Biochemist: A tryptophan on the target lies between the heavy and light chains of this antibody Fv. The target is a transcription factor zinc-finger domain-containing protein from Bacillota, possibly just one domain of it.

Its sequence is: MVFCPFCEGQGLICKADIVGKNIQIYICEECDSMWKTPKIEKENCYGFGDFMKEIGLKGLWSELQNVERL

The starting Fv is: VH: EVQLVESGGGLVKPGGSLKLSCAASGFPFRKYRMSWVRQTPEKRLEWVAMIFASGDDEYYPDSVKGRFTISRDNAKNTLYLQMSSLRSEDTAMYYCARLTKQGQFKYWGQGTLVTVSS VL: DIQMTQSPASQSASLGESVTITCLASQTIKNFLAWYQQKPGKSPQLLIYAADKLADGVPSRFSGSGSGTKFSFKISSLQAEDFVSYYCQQYYSILFTFGGGTKLEIK

What surrounds that tryptophan?

Structural biologist: It is W61, numbering sequentially along each chain, without an antibody scheme. Nearby, the heavy chain meets an acidic target loop bearing E29, E30 and D32, and a helix bearing D50 and K53. All structures and effects here come from computation, not experiment.

Biochemist: Is heavy-chain L99→F + light-chain F32→H predicted to strengthen or weaken binding?

Structural biologist: Neither; predicted binding stays about the same. Heavy-chain position 99 in CDR-H3 only grazes the target's E30 either way. In CDR-L1, histidine rests against the target's W61 and S62 as phenylalanine does, so another flat ring seems to serve.

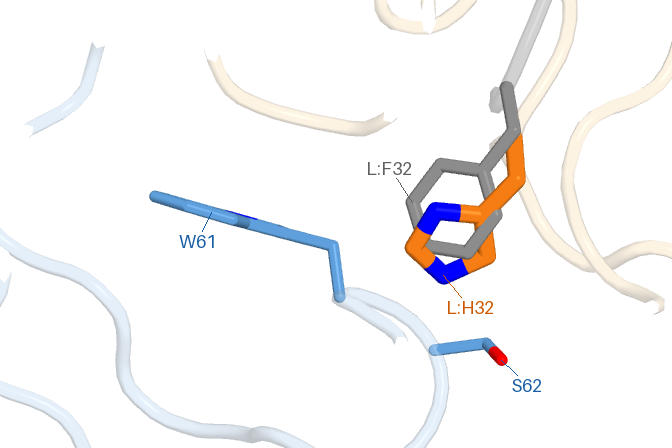
Light-chain F32→H beside the target's W61 and S62, with the old side chain gray, the new one orange and target residues blue. Dashes in these pictures mark polar contacts in a single prediction; the text counts only contacts that most of the models share.

Biochemist: What consequence does heavy-chain R33→A + Q102→R have?

Structural biologist: Predicted binding becomes weaker. Alanine in CDR-H1 gives up arginine's salt bridge to the target's D32 and hydrogen bond to its G59 backbone. The new CDR-H3 arginine stays against the target's W61 and pairs with E29, but approaches the positive R69. The losses may outweigh the gain, though the substitutions aren't separated.

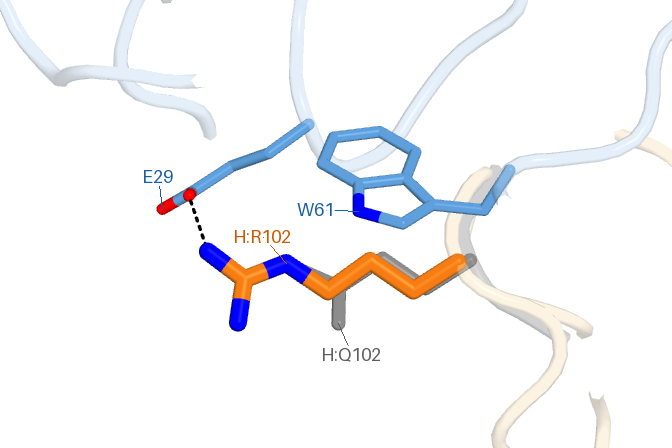
Heavy-chain Q102→R with the target's E29 and W61.

Biochemist: Does heavy-chain K101→Y give better affinity than the current lead?

Structural biologist: No, predicted affinity is about equal. This CDR-H3 lysine lies against the target's I27, C28, F48 and W61 and forms a salt bridge with D32. Tyrosine packs differently and hydrogen-bonds to D32 instead. Both keep backbone hydrogen bonds to the target's E29 and E30, which may matter more than the side chain.

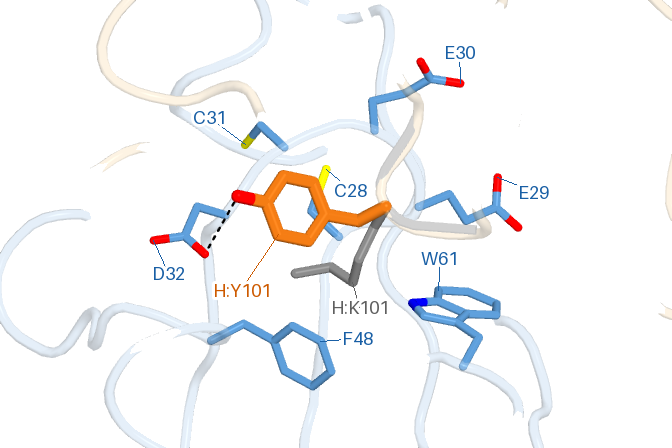
Heavy-chain K101→Y amid the target's C28 to D32, F48 and W61.

Biochemist: How is binding affected by heavy-chain D57→V?

Structural biologist: Positively, in the prediction, and this becomes the current lead. In CDR-H2, a salt bridge with the target's K53 gives way to packing against that lysine. Heavy-chain S54 and Y59 also gain hydrogen bonds, to the target's D50 and K58 backbone respectively. An exposed salt bridge is often worth little, and shedding negative charge near D50 plausibly helps.

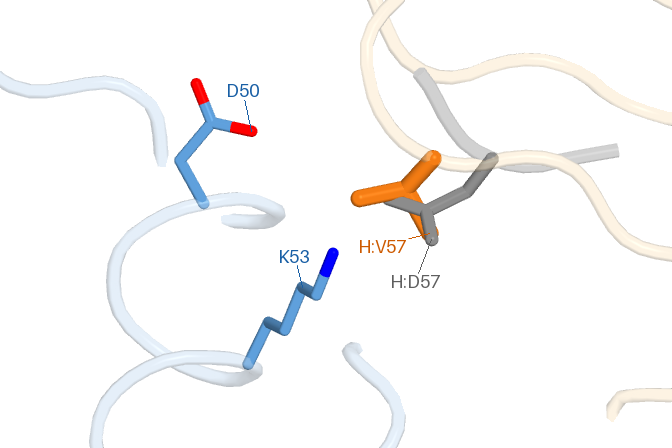
Heavy-chain D57→V near the target's D50 and K53.

Biochemist: Suppose I can only afford variants that improve binding. Does light-chain S93→Y + I94→V qualify?

Structural biologist: It doesn't; predicted binding is flat. In CDR-L3, serine just brushes the target's L60, and tyrosine finds no lasting contact. Valine packs against L60 as isoleucine does, apparently preserving the useful hydrophobic contact.

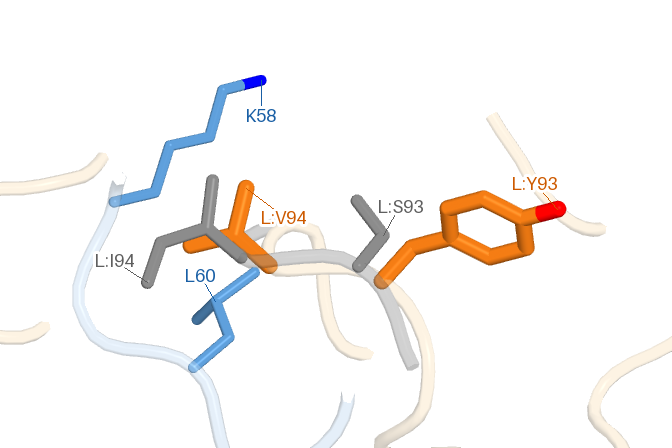
Light-chain S93→Y + I94→V near the target's K58 and L60.

Biochemist: Does heavy-chain F52→L + L99→I weaken binding?

Structural biologist: No, predicted binding looks unaffected. Leucine in CDR-H2 covers the target's G49 as phenylalanine does, so that contact seems not to require a ring. Heavy-chain position 99 remains at the fringe of the target's E30.

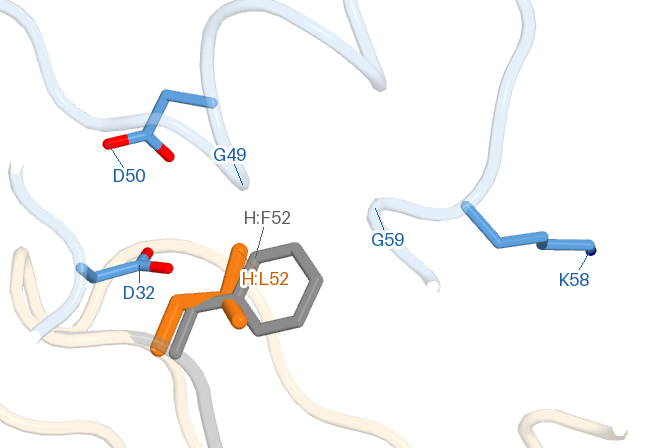
Heavy-chain F52→L with the target's G49, D50 and K58.

Biochemist: Would light-chain F32→V + Y49→H strengthen or weaken it?

Structural biologist: It is predicted to weaken it. Valine loses the ring's packing against the target's W61 and S62, while the framework histidine loses tyrosine's marginal contact with R69. I suspect the short valine, since it gives up more, but both change together.

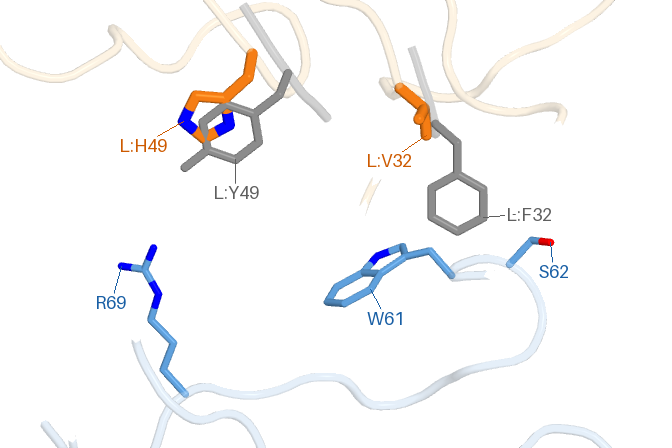
Light-chain F32→V + Y49→H with the target's W61, S62 and R69.

Biochemist: What does heavy-chain S54→D do to binding?

Structural biologist: Modelled binding becomes weaker. This CDR-H2 serine hydrogen-bonds to the target's D50, whereas aspartate sets one negative charge beside another, probably a poor exchange. Heavy-chain Y59 also loses its bond to the target's K58 backbone.

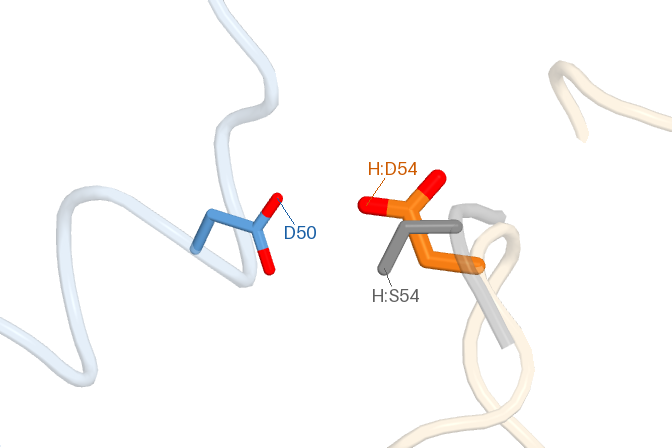
Heavy-chain S54→D next to the target's D50.

Biochemist: Does heavy-chain Y32→L + Y107→N offer better affinity than the current lead?

Structural biologist: No, poorer predicted affinity. The CDR-H1 tyrosine lies against the target's E30 and C31, but leucine reaches only C31, and heavy-chain K101 loses some packing too. A ring may cover this loop better. Heavy-chain position 107 has no persistent target contact either way, though it could act indirectly.

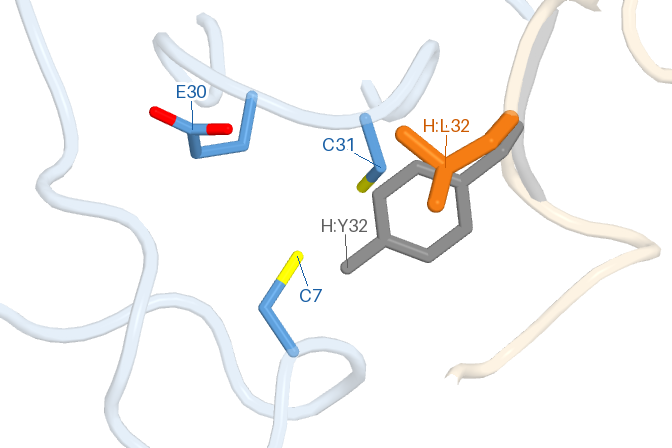
Heavy-chain Y32→L beside the target's C7, E30 and C31.

Biochemist: How does binding respond to heavy-chain R98→Y + light-chain S93→Y?

Structural biologist: It hardly does, in the prediction. The CDR-H3 salt bridge to the target's E30 becomes a hydrogen bond, perhaps adequate because heavy-chain K106 also pairs with that glutamate. Light-chain position 93 only skims the target's L60 with either residue.

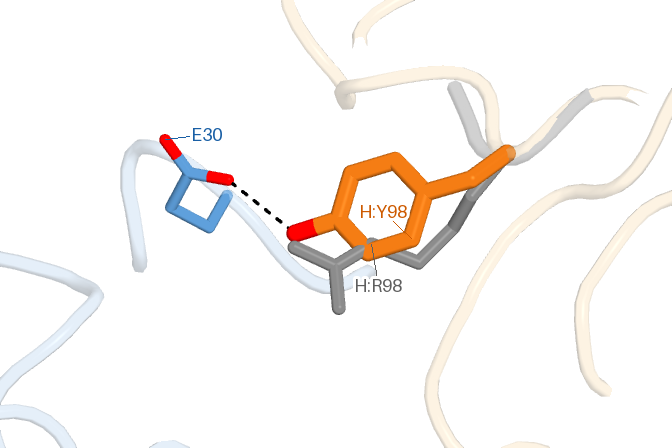
Heavy-chain R98→Y with the target's E30.

Biochemist: Would heavy-chain Y32→F + R33→N earn a place on my budget?

Structural biologist: It would; predicted binding goes up, making this the current lead. Phenylalanine keeps the packing on the target's E30 and C31. Asparagine only grazes the target's D32, surrendering arginine's salt bridge, its packing on F48 and its bond to the G59 backbone. Heavy-chain A53 now packs against the target's D32, and heavy-chain K31 regains a hydrogen bond to the target's S33. These contacts don't readily explain the gain, but arginine is evidently dispensable here.

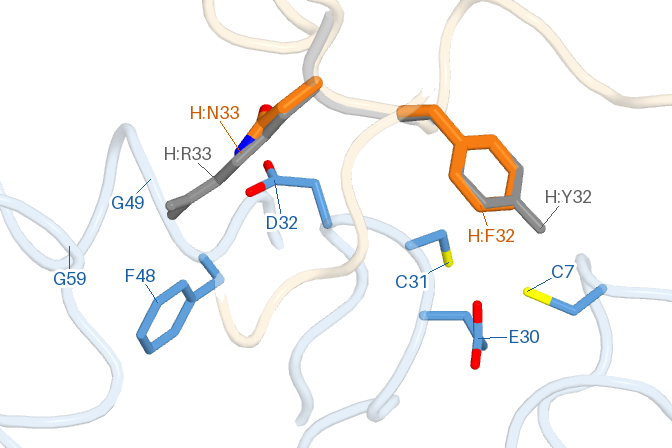
Heavy-chain Y32→F + R33→N with the target's E30, C31, D32, F48 and G59.

Biochemist: Does light-chain Y92→R weaken binding?

Structural biologist: Yes, it is predicted to. This CDR-L3 tyrosine packs against the target's S62 and makes a backbone hydrogen bond with it. Arginine keeps only a glancing contact, suggesting that the ring helps seat the loop.

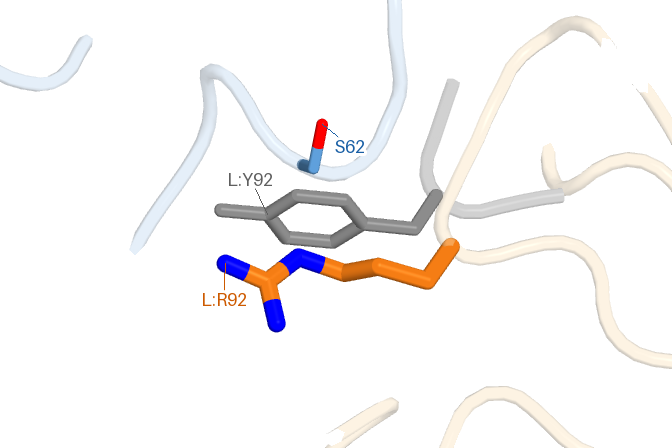
Light-chain Y92→R beside the target's S62.

Biochemist: Is heavy-chain F52→Y + Q102→R expected to strengthen or weaken binding?

Structural biologist: Expected to strengthen it, and it takes over as the current lead. Tyrosine still covers the target's G49 and adds a hydrogen bond to the K58 backbone, presumably through its hydroxyl. Arginine again pairs with the target's E29 and keeps the W61 contact, despite nearby R69. Either could contribute, and the earlier setback with this arginine may owe more to heavy-chain R33→A.

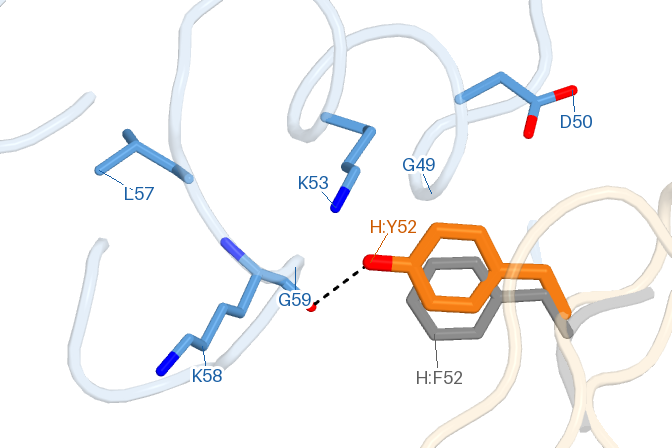
Heavy-chain F52→Y with the target's G49, D50 and K58.

Biochemist: What follows from heavy-chain S54→K?

Structural biologist: Predicted binding becomes far weaker. Lysine replaces serine's hydrogen bond to the target's D50 with packing and a salt bridge, so the contacts don't account for the drop. With aspartate also unfavorable, I infer that this position prefers something small and uncharged.

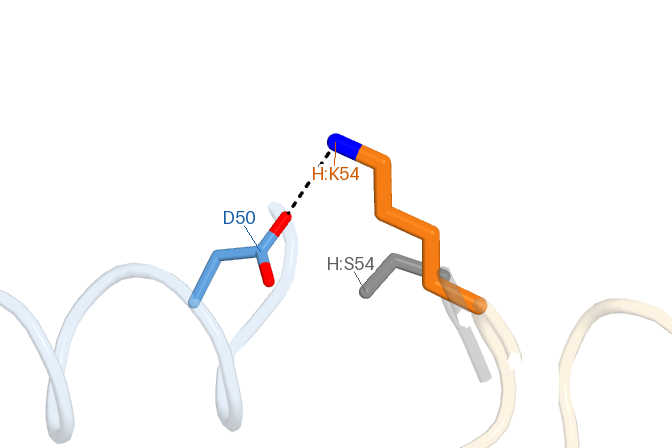
Heavy-chain S54→K next to the target's D50.

Biochemist: Does heavy-chain S54→R + L99→E improve on the current lead's affinity?

Structural biologist: No, computed affinity is poorer. Arginine also forms a salt bridge with the target's D50, while glutamate sits at the edge of the like-charged E30. Heavy-chain K101 loses hydrogen bonds to the backbone of the target's E30, C31 and S33. Either substitution could be responsible, but the result fits a preference for serine.

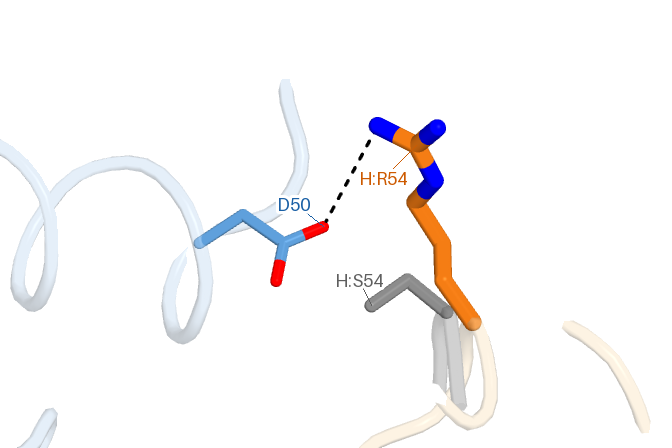
Heavy-chain S54→R next to the target's D50.

Biochemist: How is binding affected by heavy-chain N33→S + Y52→F?

Structural biologist: Negatively, as modelled. Serine, like asparagine, makes little contact with the target's D32. Phenylalanine retains the G49 packing but loses the bond to the target's K58 backbone, although heavy-chain Y59 picks one up. That hints at a useful hydroxyl at heavy-chain position 52, without isolating it.

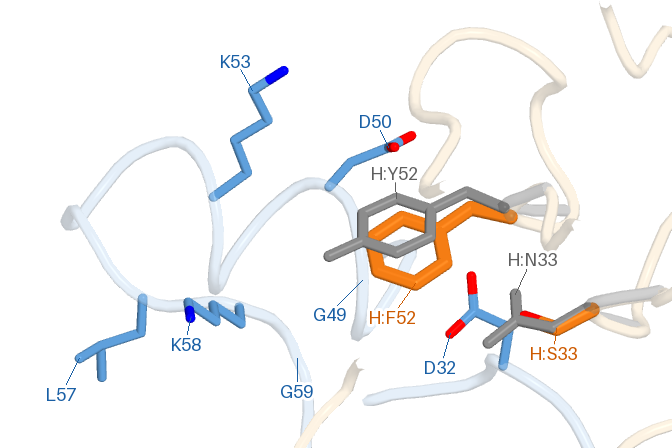
Heavy-chain N33→S + Y52→F with the target's D32, G49 and K58.

Biochemist: On the same budget, does heavy-chain D56→S + K101→G qualify?

Structural biologist: It qualifies; predicted binding goes up, and it becomes the current lead. In CDR-H2, serine turns a like-charge encounter with the target's D50 into a hydrogen bond. Glycine sheds lysine's extensive packing, yet keeps the backbone bonds to the target's E29 and E30 and adds one with W61. Heavy-chain N33 now hydrogen-bonds to the target's D32. Relieved repulsion is a plausible reason, but I can't divide the credit.

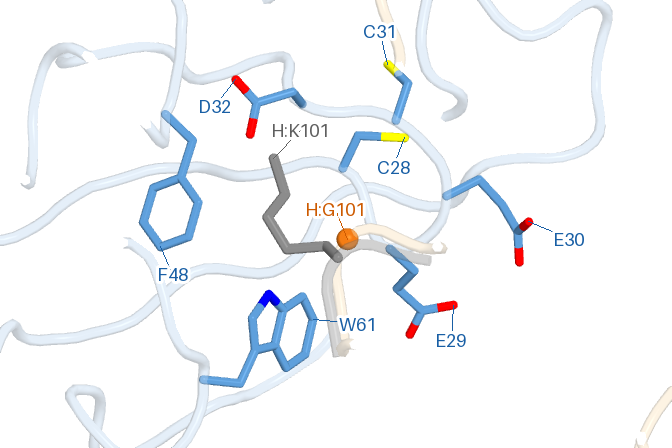
Heavy-chain K101→G amid the target's C28 to D32, F48 and W61.

Biochemist: Which design comes out best overall?

Structural biologist: That last variant, which carries heavy-chain Y32→F + R33→N + F52→Y + D56→S + D57→V + K101→G + Q102→R and the original light chain. It is predicted to bind far better than the start, with a confidently modelled interface.

Its sequence is: VH: EVQLVESGGGLVKPGGSLKLSCAASGFPFRKFNMSWVRQTPEKRLEWVAMIYASGSVEYYPDSVKGRFTISRDNAKNTLYLQMSSLRSEDTAMYYCARLTGRGQFKYWGQGTLVTVSS VL: DIQMTQSPASQSASLGESVTITCLASQTIKNFLAWYQQKPGKSPQLLIYAADKLADGVPSRFSGSGSGTKFSFKISSLQAEDFVSYYCQQYYSILFTFGGGTKLEIK

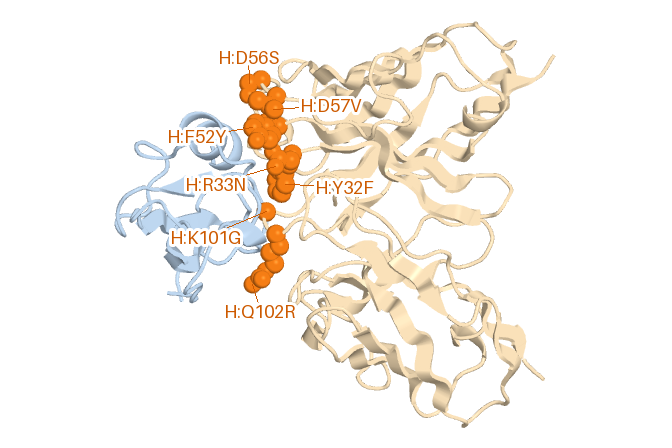
The final complex, with the target pale blue, the binder pale orange and side chains that differ from the start as orange spheres.

Biochemist: So what does this target want from a binder?

Structural biologist: At its acidic loop, the predictions favor backbone hydrogen bonds from heavy-chain position 101 to E29 and E30, for which glycine suffices. Around that, heavy-chain R102 pairs with the target's E29, and heavy-chain R98 and K106 with its E30, although tyrosine is tolerated at 98. An aromatic ring at heavy-chain 32 covers the target's E30 and C31, and asparagine at heavy-chain 33 meets its D32.

Along the target's helix, they favor uncharged heavy-chain residues: serines at 54 and 56 to hydrogen-bond with D50, valine at 57 against K53, and tyrosine at 52 to cover G49 and reach the K58 backbone. On the light chain, they favor rings at 32 and 92 against the target's W61 and S62, and a branched hydrophobic residue at 94 against its L60.

They argue against trading away the rings at heavy-chain 32 or light-chain 32 and 92, and against either charge at heavy-chain 54, even one that forms a salt bridge. Several of these preferences rest on paired substitutions, so they are firmer as combinations than position by position.